Redesigning a nanobody against a Spiroplasma ferritin-like protein

The target is a ferritin-like diiron domain-containing protein from Spiroplasma.

Target sequence: MDKLILSNLQDYINEHIKMQFKCFNLSKKCDEMGYPGFTHFFQVQAQDEFLHQRRIMNYLLDKGENYEISLIEVDKPQLNTIEDILKEYIKCRSHFAKITDEFTNNAKEKADFTTVKFYEWFAIDFFEEISETNDLLDWIKMSNGNHYAIDKKVSTRENPDTLAVVDPFAPHKD

Starting nanobody, numbered sequentially: QVQLVESGGGLVQAGGSLRLSCAASGSSEFIPVMGWYRQAPGKQRELVAAIIGSDFTYYADSVKGRFTLSRDNAKNTVYLQMNSLKPEDTAVYYCNVFVDGSYWGQGTQVTVSS

In silico complex, binder last:
């Protein structure tokens, strides 16, 4: 594997670890605000980020490459409302869309088309995550800021399916 | 900071075609995600189609095979070619982009008469 492409995939693992810890911090903020549903929502999202890390790790191991966990720093922005939390979450997901595009273009330039195909799963996943969060913000706006109605709605979010994580090319679950 | 200019909406007969465009300005960066939502009267706004980078596209099931999304990266512009239009496609169509957050256009009306 080209050294740049390997470095991009190693950075990608560390970005997903950082996102997992970010989701746990957002979950704690939701608990402090008295929203048990959103507390649960972000714990589920943190678990989803852990499965993303396993997918990337398995891809590297299948290629006979190594990975190493780096120092992880997570920022601590001031967040005062559920809307602030959801907007911060979208900002983090938009960052993933940006880096996924950059890393995909690097893989194309190196003619590493297997790695280009590998990134496709994440590109679609981040778009689905952003779209879902836009829906939540729209529902809050349409409910005239009734946070508790939306909190109840997200309290039923199911844990991600772990059965297919070992295959780096497994499709999105329908 | 990011400004979206939508065009191409209008009135069309069922079975007809329209082409929507959305130009993004005010960003010096490549916009990694661009797409279209629609909102019919009395309904929630729904995702129609999106493009991630230059190669990855997503379509709602209700429009697959009828709608085609494309982008011109040099102009930061996304196009939605809508073919075989149905009265059910009648809605306000909103452009949406993601850069460092989510940005929305003002919407363009599409009306499909039977």
């Amino acid at each position: 594997m080209d050294k740049l492409i390997l470095s991009n995939l190693q950075d990608y693992i560390n970005e997903h670890i950082k996102m997992q810890f970010k989701c746990f911090n957002l979950s704690k903020k939701c608990d402090e605000m008295g929203y048990p549903g959103f507390t649960h929502f972000f714990q589920v999202q943190a678990q989803d980020e852990f499965l993303h890390q396993r997918r990337i790790m398995n891809y590297l191991l299948d290629k006979g490459e190594n990975y190493e966990i780096s120092l992880i720093e997570v920022d601590k922005p001031q967040l005062n409302t559920i809307e602030d939390i959801l907007k911060e979450y979208i900002k983090c997901r938009s960052h993933f869309a940006k880096i996924t595009d950059e890393f995909t273009n690097n893989a194309k330039e190196k003619a590493d088309f297997t790695t280009v195909k590998f990134y496709e799963w994440f590109a679609i996943d981040f778009f689905e995550e952003i779209s879902e969060t836009n829906d939540l913000l729209d529902w809050i706006k349409m409910s005239n800021g009734n946070h508790y109605a939306i909190d109840k709605k997200v309290s039923t979010r199911e844990n991600p399916d772990t059965l297919a994580v070992v295959d780096p090319f497994a499709p999105h679950k329908d | 900071q990011v400004q979206l200019v939508e065009s191409g909406g209008g009135l069309v007969q069922a079975g007809g075609s329209l082409r929507l465009s959305c130009a993004a300005s005010g960003s010096s960066e490549f916009i990694p995600v661009m797409g279209w939502y629609r909102q019919a009267p009395g309904k929630q706004r729904e995702l129609v189609a999106a493009i991630i980078g230059s190669d990855f596209t997503y379509y709602a099931d209700s429009v697959k095979g009828r709608f085609t999304l494309s982008r011109d990266n040099a102009k930061n512009t996304v196009y939605l070619q809508m073919n075989s239009l149905k009265p059910e496609d009648t809605a306000v169509y909103y452009c949406n982009v993601f850069v460092d957050g989510s940005y929305w256009g003002q919407g363009t009306q599409v009306t499909v008469s039977s």

All structures and changes in binding here come from computation, not experiment.

1. What do A50Y in CDR2 and N96T in CDR3 do together? Result: The variant ranks worse than the starting design. Y50 rests against target F127, as alanine did, while T96 gives up a faint touch on target N134. Binder Y58 gains contacts, but binder F98 and W104 both lose their packing on N134, which may explain the decline.

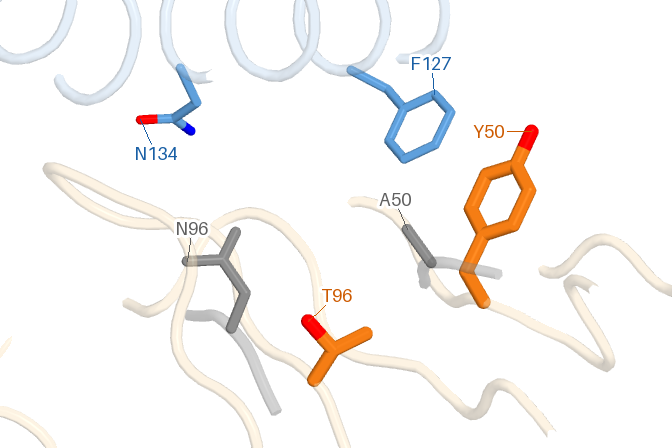
A50Y and N96T near target F127 and N134, with old side chains gray, new ones orange and target residues blue. These views use one predicted model apiece and draw its polar contacts as dashes; the text counts only contacts that most of the models share.

2. How does F56N in CDR2 fare? Result: Predicted affinity falls. The phenylalanine lies against target T104, E120 and A123, whereas the smaller, polar asparagine only grazes the surface. This patch seems to favor a broad nonpolar side chain.

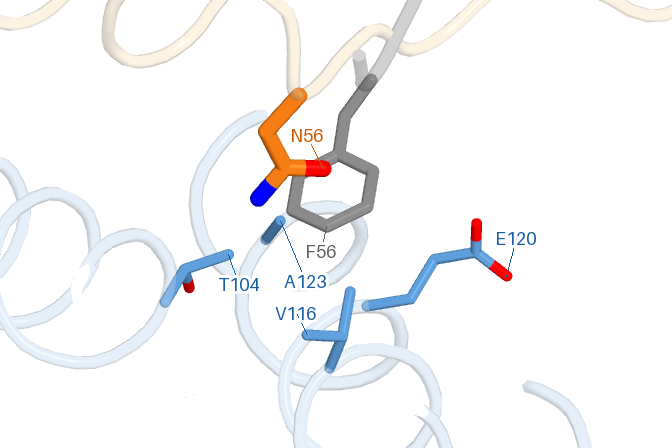
F56N beside target T104, V116, E120 and A123.

3. What if A50Y is paired with D100N in CDR3? Result: The variant ranks far worse, with no reliable binding pose. Binder A50 sat against target F127, and D100 only brushed target K91. Both variants with Y50 lose ground, hinting at limited room, though neither isolates it.

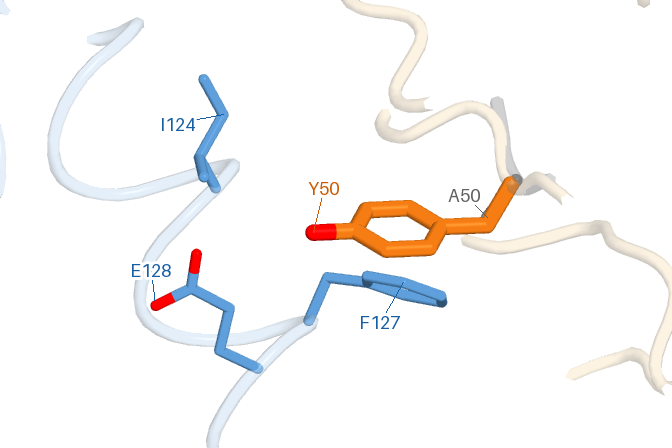
A50Y overlaid on the starting pose, near target I124, F127 and E128.

4. What about G53S and Y58R in CDR2, with G101R in CDR3? Result: Predicted affinity drops sharply, and the complex cannot be modelled with confidence. Binder Y58 lay against target F127, while G53 and G101 skimmed target D101 and I90, respectively. Replacing glycines can restrict a loop's shape, but the cause here is unresolved.

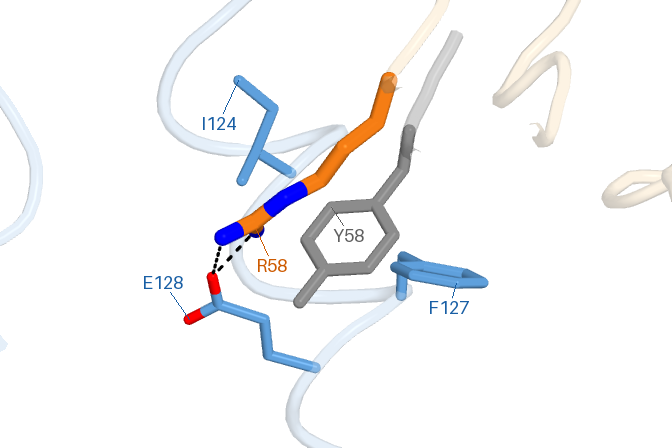
Y58R near target I124, F127 and E128.

5. How do F56L, F98L and S102V perform together? Result: The combination is computed to be unfavorable, and its pose is uncertain. Leucine offers less surface than either ring, including CDR3's F98 against target I90, I130 and N134. Valine cannot make binder S102's side-chain hydrogen bond to N134. Any of these could matter.

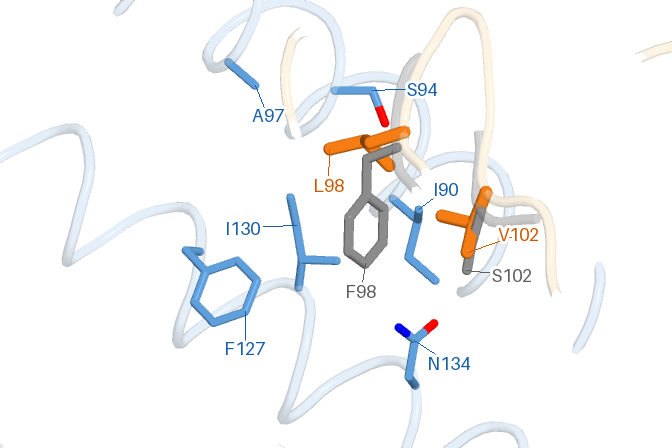
F98L and S102V near target I90, I130 and N134.

6. What happens with S54V, Y58L and G101V? Result: The variant ranks much worse and has no dependable pose. Binder S54, in CDR2, had no stable contact, Y58 met target F127, and G101 grazed target I90. The contacts do not reveal which of these aliphatic replacements is responsible.

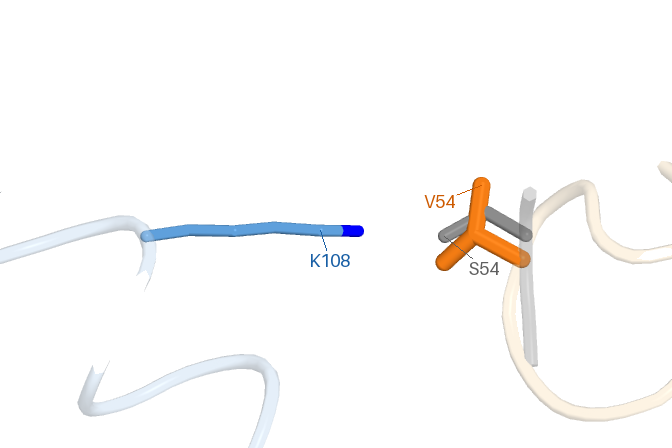
S54V overlaid on the starting pose, near target K108.

7. How does Y58K combine with S102Q? Result: Predicted affinity rises, and this becomes the working design. Lysine keeps the packing on target F127 and adds a salt bridge to target E128, a plausible benefit of its long, positively tipped chain. Q102 packs against target N134 in place of serine's hydrogen bond, while binder F98 and W104 leave that residue. In CDR1, F30 gains target A97 and K98, and P32 trades K98 for target F126. Neither substitution can claim the gain alone.

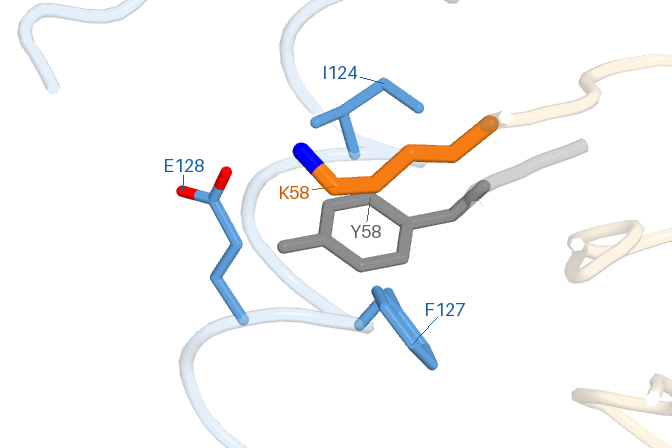
Y58K beside target I124, F127 and E128.

8. What do F30L and F56Y do to the working design? Result: They are computed to be strongly unfavorable, leaving no trustworthy pose. Binder F30 covered target A97, K98 and D101, while F56 now nestled among target T104, V116, Y119, E120 and A123. Losing the first ring or adding a hydroxyl to the second could disturb the fit.

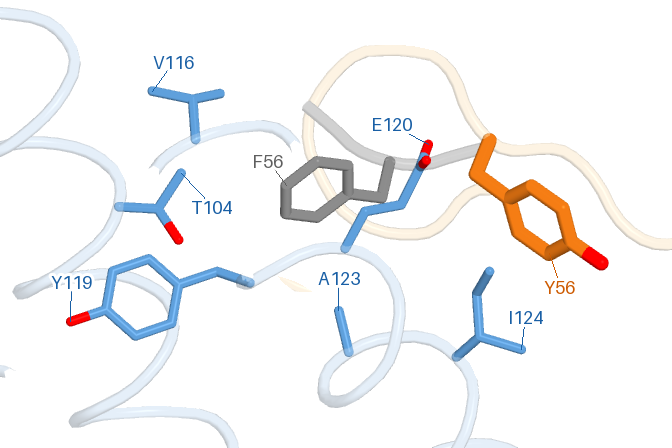
F56Y near target T104, V116, Y119, E120 and A123.

9. What about F56G alone? Result: The variant ranks far worse, and its placement on the target is uncertain. Glycine removes the whole side chain from the patch around target V116, Y119 and A123 and makes the loop more flexible. Together with F56N, this suggests that the ring is an anchor.

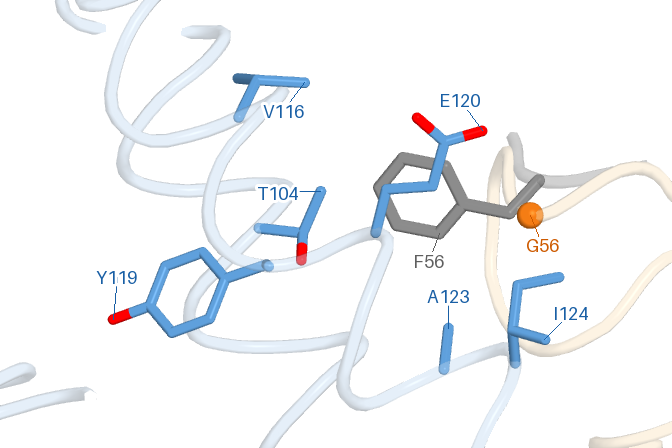
F56G overlaid on the working design's pose, near target V116, Y119 and A123.

10. How do V33M, I52V and D100P fare? Result: Predicted affinity falls. In CDR1, M33 keeps target F127 but loses valine's contact with target F126. In CDR2, V52 still meets target A123 and F127, and CDR3's P100 remains peripheral. Binder P32 and F98 also lose F126, and F30 loses target A97, so looser packing is a likely cause.

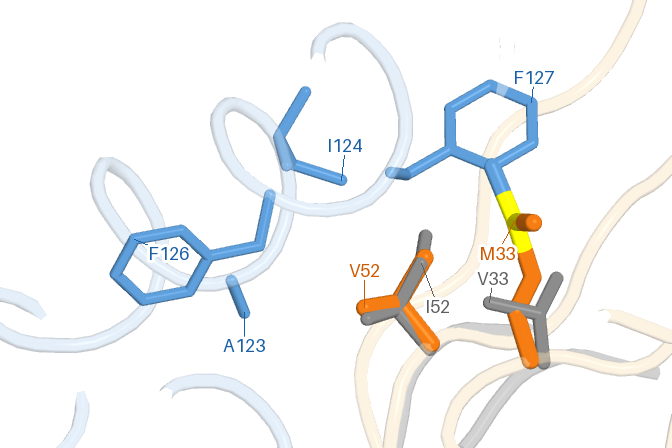
I52V and V33M near target A123, F126 and F127.

11. What if I52F accompanies F56Y? Result: The pair ranks far worse, with no convincing pose. Binder I52 fitted against target A123 and F127, and F56 also touched A123. Enlarging both may crowd that shared surface, although their effects cannot be separated.

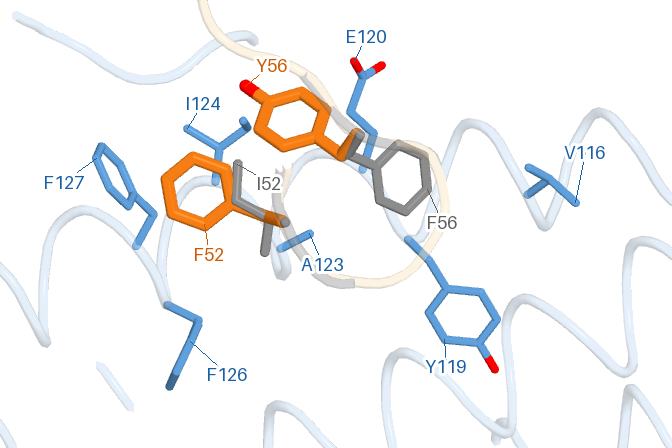
F56Y and I52F overlaid on the working design's pose, near target Y119, A123 and F127.

12. What does F98I do alone? Result: It is computed to be unfavorable. The ring spanned target I90, F126 and I130, but isoleucine reaches only I130. Binder F30 also loses target A97, and a new backbone hydrogen bond from Q102 to target N134 evidently does not compensate. Reach seems to matter as well as hydrophobicity.

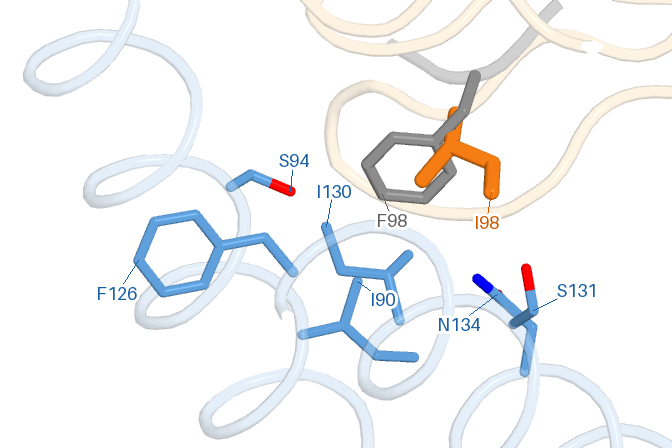
F98I beside target I90, F126 and I130.

13. How does D55Y in CDR2 fare? Result: The variant ranks better and becomes the working design. Aspartate formed a salt bridge with target K108. Tyrosine gives up that charge pair but lies across target T104, N105 and K108, and hydrogen-bonds to N105. The broader contact probably outweighs the lost bridge.

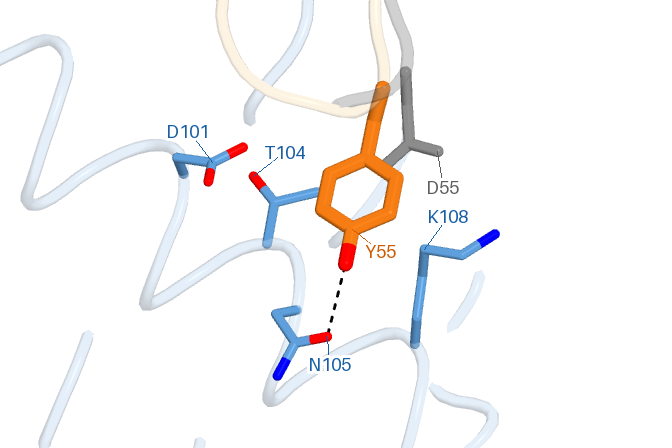
D55Y beside target T104, N105 and K108.

14. What happens when S54T joins F56Y? Result: Predicted affinity falls. T54 keeps the hydrogen bonds that serine now makes to target D101 and adds one to target N105, while binder Y55 loses its hold on N105. Y56 packs only against target E120 and I124, leaving most of phenylalanine's patch. That shift may outweigh the new contacts, which include binder K58 pairing with target D174 and V99 bonding to target S94.

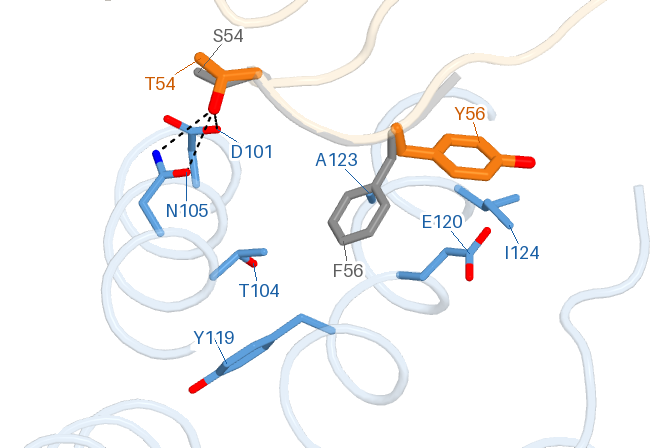
F56Y and S54T near target D101, N105, E120 and I124.

15. What about P32D with I52Y? Result: The variant ranks much worse and yields no reliable pose. Binder P32 rested on target A97 and F126, a nonpolar setting likely to penalize a charge. Tyrosine may also be too bulky for I52's place against target A123 and F127.

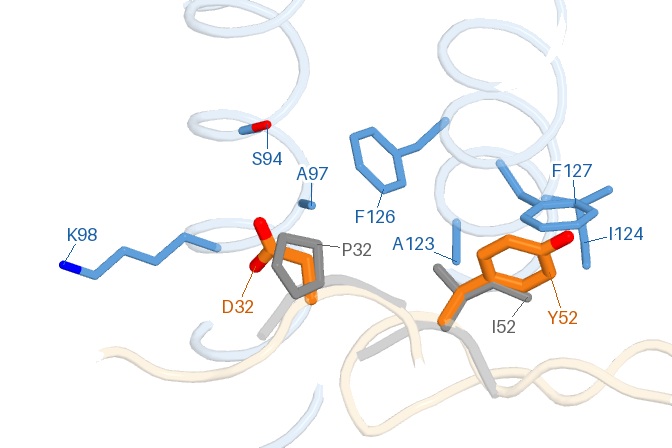
I52Y and P32D overlaid on the working design's pose, near target A97, A123, F126 and F127.

16. How do S54T, V99D and D100G perform together? Result: They are computed to be favorable, and all are kept. T54 preserves serine's backbone and side-chain hydrogen bonds to target D101. In CDR3, D99 loses valine's faint touch on target S94, and G100 just brushes target I90, where aspartate had no lasting contact. These small differences do not explain the gain.

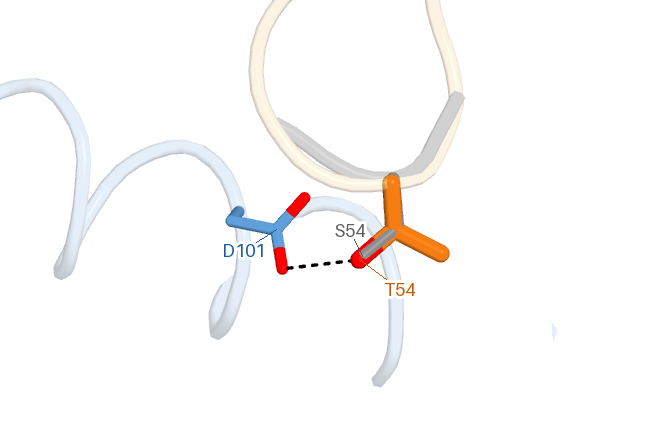
S54T beside target D101.

Variant 16 is the best overall, carrying S54T, D55Y, Y58K, V99D, D100G and S102Q. It ranks far better than the start, with a confidently predicted interface.

Final sequence: QVQLVESGGGLVQAGGSLRLSCAASGSSEFIPVMGWYRQAPGKQRELVAAIIGTYFTKYADSVKGRFTLSRDNAKNTVYLQMNSLKPEDTAVYYCNVFDGGQYWGQGTQVTVSS

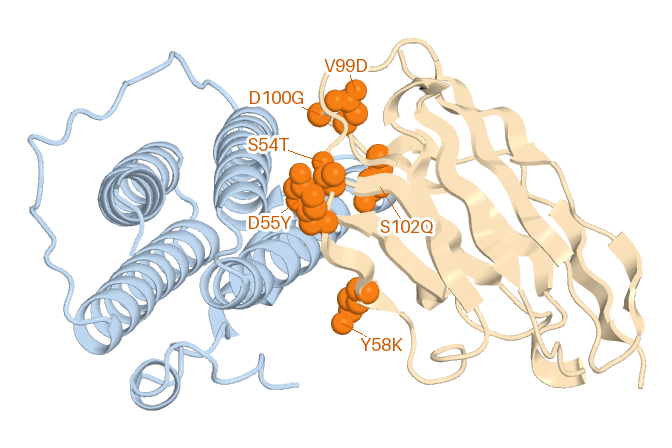
The final complex, with the target pale blue, the nanobody pale orange and the changed side chains as orange spheres.

Against this target, the predictions favor nonpolar packing edged by hydrogen bonds. Binder F56 covers the patch around target V116, Y119 and A123, and F98 spans target I90, F126 and I130, with single substitutions supporting both rings. Compact nonpolar residues at binder positions 32, 33, 47, 50 and 52 meet target F126 or F127, while F30 covers target A97, K98 and D101.

At the edges, the predictions favor tyrosine at binder 55, reaching target N105, and accept serine or threonine at 54, bonding to target D101. Binder K58 and Q102 help as a pair, packing against target F127 and N134, respectively, although the salt bridge to E128 is absent from the final model.

They argue against smaller side chains at binder 56 and 98. More tentatively, since these came only in combinations, they disfavor tyrosine at 56, aromatic bulk at 50 or 52, and a charge at 32.